Engineer: The target is a PadR family transcriptional regulator from Actinomycetota: MARSRSESLEFALLGLLSQDPLHGYELRKRLRTIFGPLRALSFSVLYPQLRRMTEVGLVEQESVPKGGRSKRTRLVYSITKKGKDRFDELTERISPAAWEDDNFEVHVAFFSPTSKRNRLRILEGRLRRLQERADILRADLDRSAVGLDKYLVEWRRHSLETAEREIAWLEEMINSERKS

The starting design is a 94-residue minibinder: GEEDRRLAEELIEAAERLLKRGVENLTVEEVDDAYEALEDAIMDRPLSPELFRDVFEANAAVFAALEIVRGEGLTPEQRDRLQEEIDEWLRRRQ

The predicted pose of the binder on its target:
């Protein structure tokens, strides 16, 4: 199993709210964009998660006037100091979850509010992971090409090329971060 | 408690009446107000698990309506899917 859906939702909510206070409709829309067609997100867990995060002090909610012709209020959610600390903790955690395929894209989506130090940690962890994968694939291809089915060899070669392309990208990103 | 249950049921019934009018007859403000009222109940009321589910389902249907009424960037297929969400919820209310 990949990272729990609850943990991924917590991270995304903290990331969104670390940038701006948001009301619930906007939060829900942005979450849909981030989790998109490639990662289904059941919104049935959104408000239970927000309520829990409010209860433990990671997020605050405030009823504010909507303005215009409406006489109603709306709930605006904002991150707390504790919430910012939690977000930083999640980005600092040396964990396979941060650089595994399923989660790396989500972390990249929130690089803007992520500190330079934590961006580098995530990028370097991903690089190390892919270098290990590429080393295994290279050794396997060098040793086994005669004994493997030709379609499997082609798939593994493709996989190596994909890893190598991302490694090159990661090296450029890391170099750029270090110079900034 | 009992006051929370009555409020939640009233909000769900109001959402039902609203959506039965058809999204083409609704303003953004009306739908947004219904969405916010249901959200308030979800976030601020101690609802039983069953009632929470009922309020959330109403909120999801109203969210779908809000997406349609705002009309921003929807393909016909996306609009039809949102309308089916509304229609499905209304059928369950019967």
């Amino acid at each position: 199993m990949a990272r729990s859906r609850s943990e991924s939702l917590e991270f995304a909510l903290l990331g969104l709210l670390s940038q701006d206070p948001l009301h619930g409709y906007e939060l829900r829309k942005r979450l849909r964009t981030i989790f998109g067609p490639l990662r289904a997100l059941s919104f049935s867990v959104l408000y239970p998660q927000l309520r829990r995060m409010t209860e433990v002090g990671l997020v605050e909610q405030e009823s504010v006037p909507k303005g215009g012709r409406s006489k109603r209020t709306r709930l605006v959610y904002s991150i707390t100091k504790k919430g910012k600390d939690r977000f930083d903790e999640l980005t600092e955690r040396i964990s396979p979850a941060a650089w595994e395929d399923d989660n790396f894209e989500v972390h990249v989506a929130f690089f803007s509010p992520t500190s330079k130090r934590n961006r580098l940690r995530i990028l370097e962890g991903r690089l190390r992971r892919l270098q290990e994968r590429a080393d295994i694939l290279r050794a396997d291809l060098d040793r086994s090409a005669v004994g493997l089915d030709k379609y499997l060899v082609e798939w593994r070669r493709h996989s190596l090329e994909t890893a190598e392309r991302e490694i090159a990208w990661l090296e450029e990103m890391i170099n750029s971060e270090r110079k900034s | 408690g009992e006051e929370d249950r009555r409020l939640a049921e009233e909000l769900i019934e109001a959402a039902e009446r609203l959506l039965k009018r058809g999204v083409e007859n609704l303003t953004v403000e009306e739908v947004d107000d219904a969405y916010e009222a249901l959200e308030d109940a979800i976030m601020d009321r101690p609802l039983s698990p069953e009632l929470f589910r009922d309020v959330f389902e109403a909120n999801a249907a109203v969210f779908a309506a809000l997406e349609i009424v705002r009309g921003e960037g929807l393909t016909p297929e996306q609009r039809d899917r949102l309308q089916e969400e509304i229609d499905e919820w209304l059928r369950r209310r019967q």

How does it sit?

Analyst: The structures and outcomes here are a structural model's predictions, plausible but unconfirmed by experiment. On binder helix 2, Glu39, Ile42 and Met43 gather around target Tyr47, while Asp32 and Asp33 pair with Lys66 in a basic target loop. On helix 3, Phe63, Leu66, Glu67 and Arg70 surround target Tyr25.

Engineer: What does E39M do, in binder helix 2?

Analyst: Predicted affinity decreases sharply, so the start remains the running best. Glu39 lies against target Tyr47, Leu75 and Tyr77 and hydrogen bonds to Tyr77. The mutant cannot be placed reliably, perhaps because methionine offers bulk without a good hydrogen-bond acceptor.

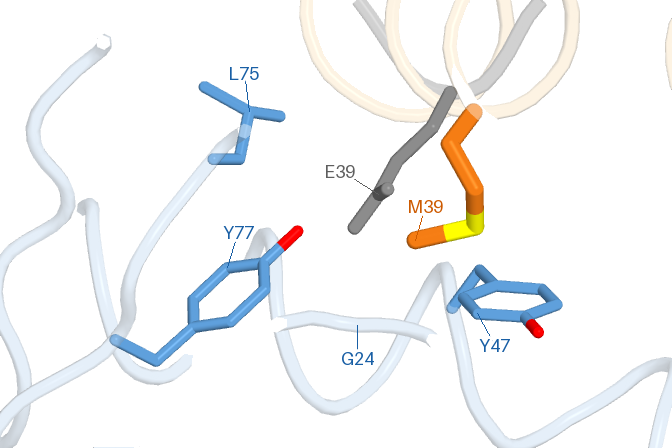
Binder swap E39M, with the old side chain gray, the new one orange, and target Tyr47, Leu75 and Tyr77 blue. In every panel, a dashed line is a polar contact in that particular model; the discussion ignores those that don't recur across predictions.

Engineer: And E36D, a turn earlier?

Analyst: It is predicted to bind more tightly and becomes the running best. Asp36 keeps the glutamate's contact with target Arg74 and adds a salt bridge to Lys66. The shorter side chain probably positions the same charge better for that lysine.

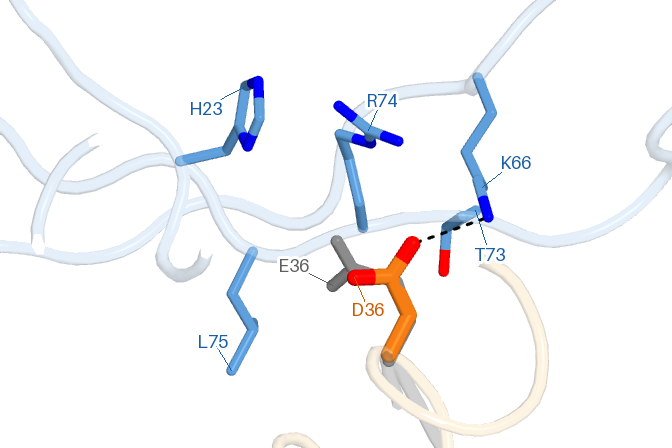
E36D near target Lys66, Thr73 and Arg74.

Engineer: How about D33T+L66Y, on helices 2 and 3?

Analyst: The pair is predicted to be strongly deleterious and is dropped. Asp33 has a salt bridge to target Lys66, a hydrogen bond to Ser70 and contact with Arg72, while Leu66 leans on target Tyr25. The mutant has no dependable docking arrangement. Lost charge or crowding by the new tyrosine could be responsible, but their effects cannot be separated.

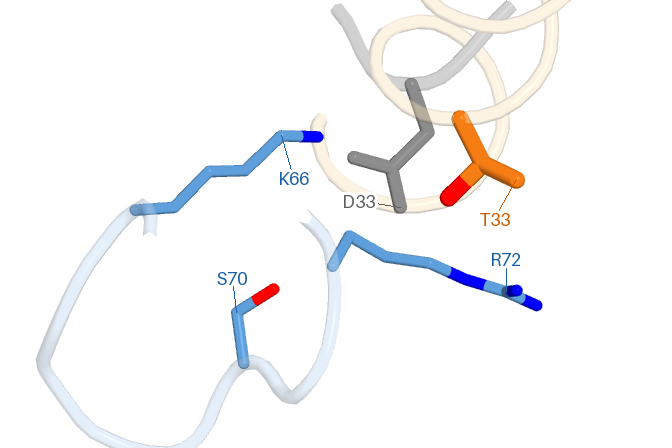
D33T with target Lys66, Ser70 and Arg72.

Engineer: What about M43G+F63L, on the same helices?

Analyst: It scores far below the running best, which stands. Met43 nestles among target Tyr47, Leu50, Arg51, Leu75 and Tyr77, and Phe63 covers target Tyr25, Arg28 and Arg32. The mutant's placement is uncertain. Glycine removes a side chain and tends to loosen helices, and leucine offers less surface than phenylalanine, so either swap could contribute.

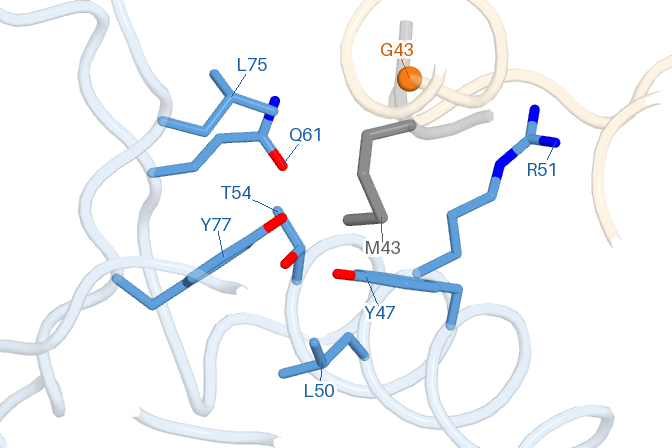
M43G laid onto the earlier design's pose, among target Tyr47, Leu50, Arg51, Leu75 and Tyr77.

Engineer: How does E39L+D44E fare, within helix 2?

Analyst: It is predicted to bind more weakly and is not kept. Leu39 touches target Gly24 and Tyr47 but gives up Leu75 and the bond to Tyr77. Glu44 rests on target Leu75, whereas Asp44 hydrogen bonds to Gln61. Either loss may matter, though E39M also suggests that a hydrophobic side chain suits position 39 poorly.

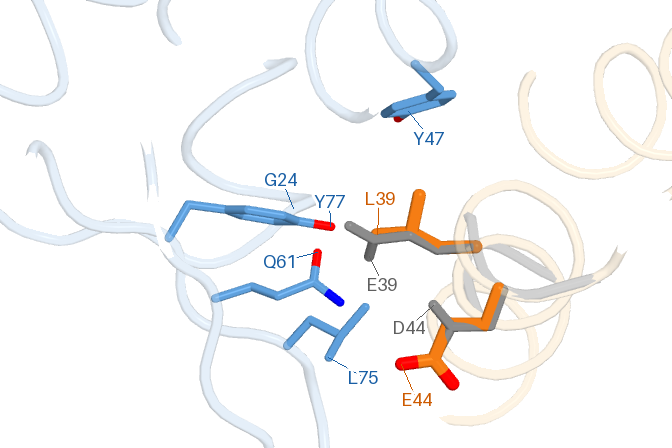
E39L+D44E, with the old binder laid onto the new pose, near target Tyr47, Gln61, Leu75 and Tyr77.

Engineer: And E67F, on helix 3?

Analyst: It is predicted to be neutral, and Glu67 stays. The glutamate hydrogen bonds to target Tyr25 and forms a salt bridge with Arg32, while phenylalanine lies against Lys29 instead. That new packing may offset the lost polar contacts.

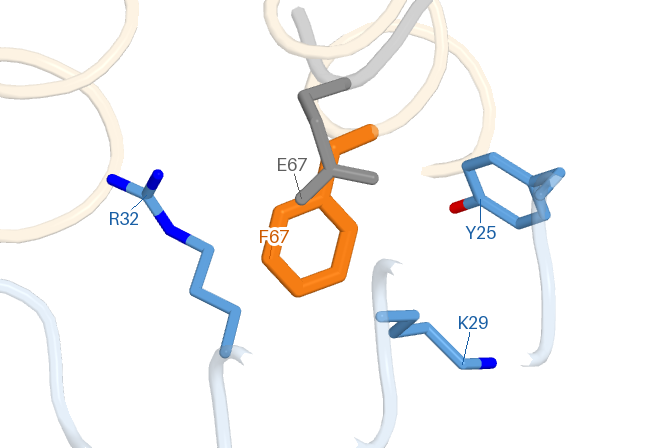
E67F beside target Tyr25, Lys29 and Arg32.

Engineer: What comes of I42L+L82N, on helices 2 and 4?

Analyst: Predicted affinity increases, and both swaps carry forward. Leu42 meets target Tyr47 as isoleucine does, while the backbone hydrogen bond to target Arg51 shifts from binder position 42 to Met43. Position 82 only grazes target Arg32, before and after. Target Tyr25 switches its hydrogen bond from binder Glu67 to Glu72, and binder Arg70 approaches the similarly charged target Arg74. These rearrangements do not clearly explain the gain or single out either swap.

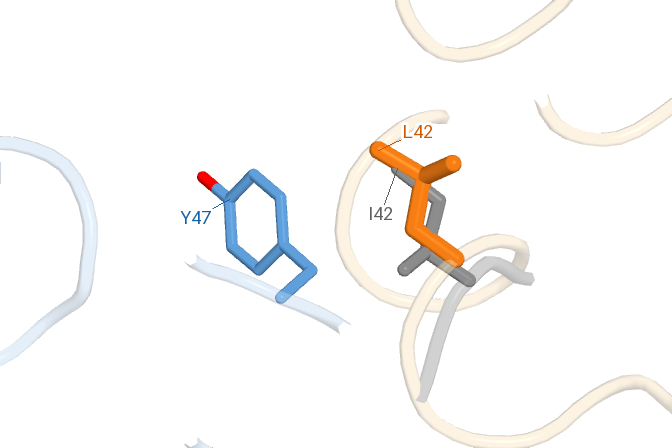
I42L next to target Tyr47.

Engineer: What does F56T do, in helix 3?

Analyst: It scores about level with the running best and is set aside. Phe56 contacts target Phe43 and Ser44, and threonine retains only Phe43. The aromatic ring therefore seems dispensable.

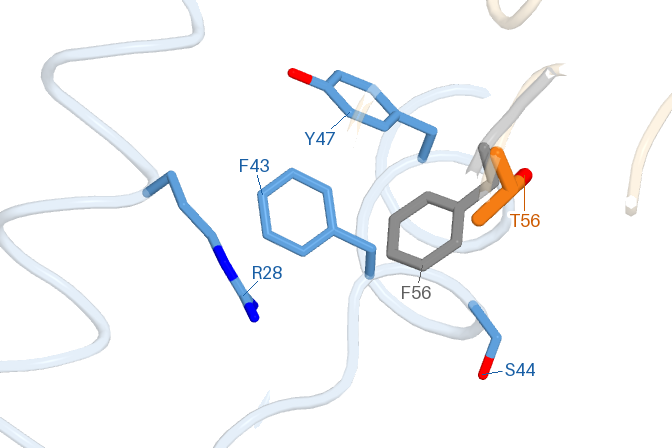
F56T with target Phe43, Ser44 and Tyr47.

Engineer: And D44N+F56Q+E72D, spanning helix 2, helix 3 and the following loop?

Analyst: This mutant is predicted to be beneficial and becomes the running best. Asn44 preserves the hydrogen bond to target Gln61. Gln56 leaves target Phe43 but stays against Ser44 and bonds to its backbone. Asp72 keeps the hydrogen bond to target Tyr25 and the salt bridge to Lys29, with its packing moving from the tyrosine to the lysine. Binder Glu39 also gains a hydrogen bond to target Tyr47. The added bonds plausibly help, but the credit belongs to the set.

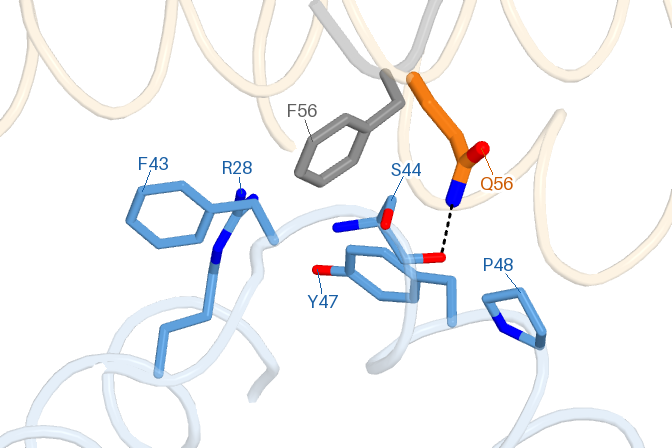
F56Q near target Phe43, Ser44 and Pro48.

Engineer: How about E10Q+E29D, on helices 1 and 2?

Analyst: Predicted affinity is essentially unchanged, and neither swap is kept. Position 10 has no lasting target contact in either form. Glu29 hydrogen bonds to the backbone of target Ser70, while the shorter Asp29 finds no regular partner, suggesting that this bond contributes little.

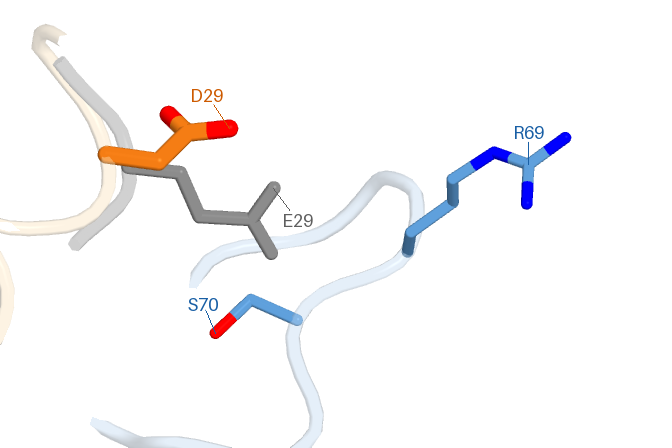
E29D beside target Arg69 and Ser70.

Engineer: What about D72P+L74P, in the loop after helix 3?

Analyst: The pair is predicted to be harmless but no improvement, so the running best stands. Pro72 merely brushes target Lys29, giving up the aspartate's salt bridge there and its hydrogen bond to Tyr25. Position 74 has no consistent target partner either way. Proline's rigidity might compensate, or those bonds may be worth little.

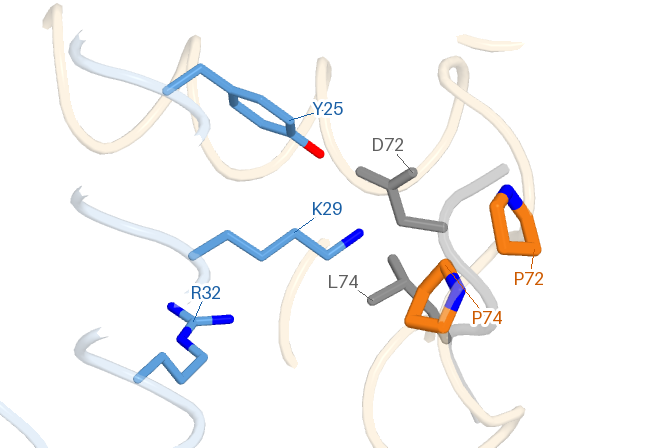
D72P+L74P with target Tyr25, Lys29 and Arg32.

Engineer: And L74M alone?

Analyst: It is predicted to be neutral, and Leu74 remains. Neither side chain engages the target persistently, which fits that tolerance. Binder Asp36 picks up a salt bridge to target Arg74, with no evident benefit.

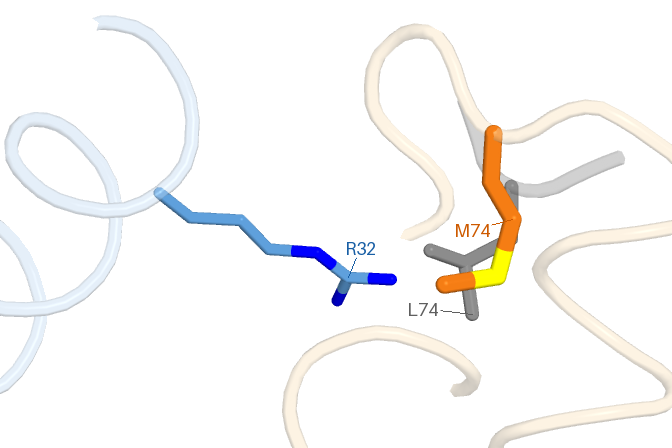
L74M and target Arg32.

Engineer: How does M43N fare, back on helix 2?

Analyst: It is predicted to be very harmful, so Met43 stays. Asparagine hydrogen bonds to target Gln61 and Tyr77, makes a backbone bond to Arg51 and still touches Leu75. However, methionine's packing against Tyr47, Leu50 and Arg51 disappears, and binder Glu39 loses contact with target Leu75. Extra hydrogen bonds apparently cannot replace a long nonpolar side chain filling this patch.

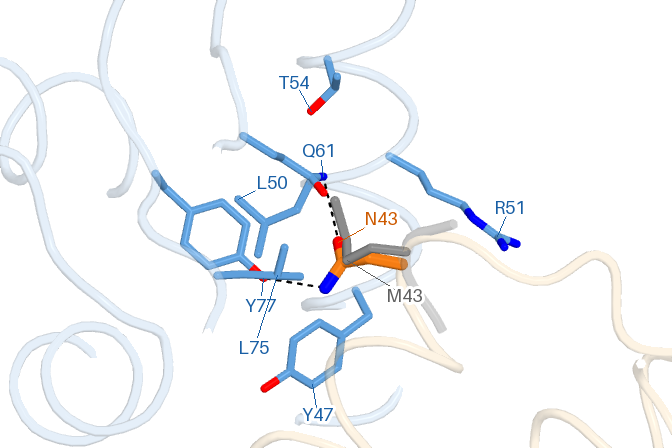
M43N among target Tyr47, Leu50, Arg51, Gln61, Leu75 and Tyr77.

Engineer: What does F52I+R70F do, at opposite ends of helix 3?

Analyst: It scores below the running best and is dropped. Phe52 rests on target Pro48, a contact that isoleucine does not sustain. Position 70 lies against target Tyr25 as either residue. Binder Asp33 and Asp36 gain salt bridges to target Arg72 and Arg74, respectively, without rescuing the mutant. Losing the ring against proline is a plausible cause, though R70F may contribute.

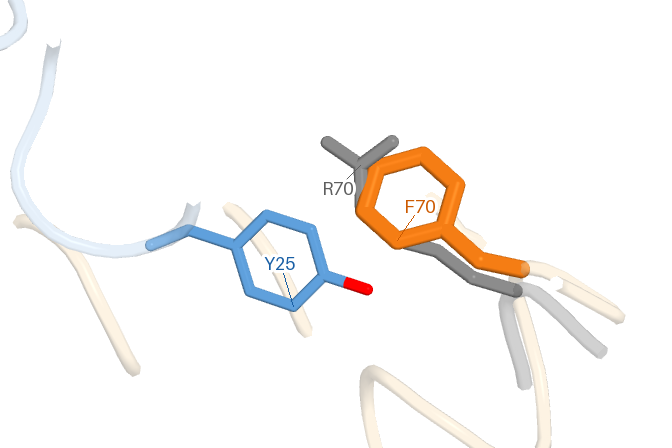
R70F beside target Tyr25.

Engineer: And R45H, in the loop after helix 2?

Analyst: Predicted affinity holds about steady, and Arg45 is retained. Both residues make a backbone hydrogen bond to target Arg51, which probably explains why the side chain matters little.

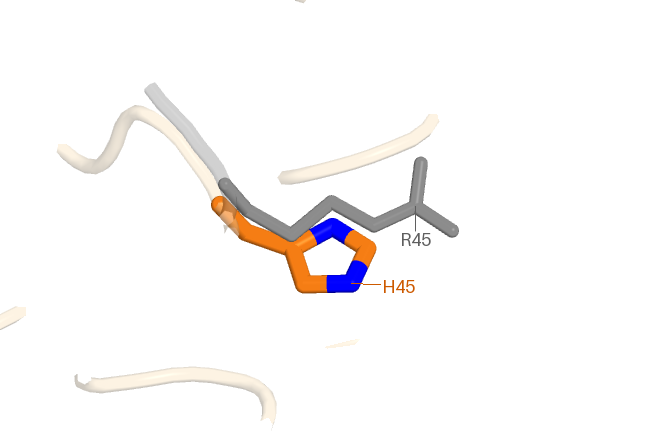
R45H, with no target residue near enough to be drawn.

Engineer: Which design is best overall?

Analyst: The one carrying E36D+I42L+D44N+F56Q+E72D+L82N. It scores far above the start, with a confidently predicted interface.

Its sequence is: GEEDRRLAEELIEAAERLLKRGVENLTVEEVDDAYDALEDALMNRPLSPELFRDVQEANAAVFAALEIVRGDGLTPEQRDRNQEEIDEWLRRRQ

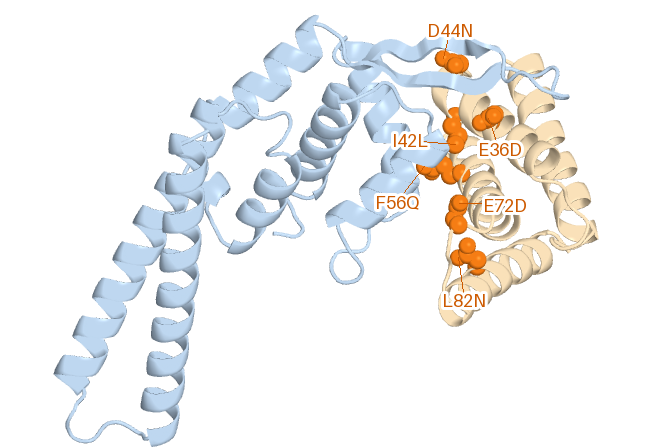
The whole final complex, with the target pale blue, the binder pale orange and side chains that differ from the start as orange spheres.

Engineer: What does this target want from a binder?

Analyst: The predictions favor two anchors on helix 2: a long nonpolar methionine at 43, filling the patch around target Tyr47, Leu50 and Leu75, and a glutamate at 39, hydrogen bonding to target Tyr47 and Tyr77. They also favor acids facing target Lys66, particularly aspartate at 36.

Evidence from combined swaps is less direct. It supports keeping binder Asp33, Phe52 against target Pro48, and Phe63 and Leu66 against target Tyr25. Binder Leu42 with Asn82, and Asn44 with Gln56 and Asp72, are favored as sets. Positions 10, 29, 45, 67, 72 and 74 tolerate the swaps tried, and 56 needs no ring. Above all, the predictions argue against making position 39 hydrophobic or making position 43 small or polar, even when that adds hydrogen bonds.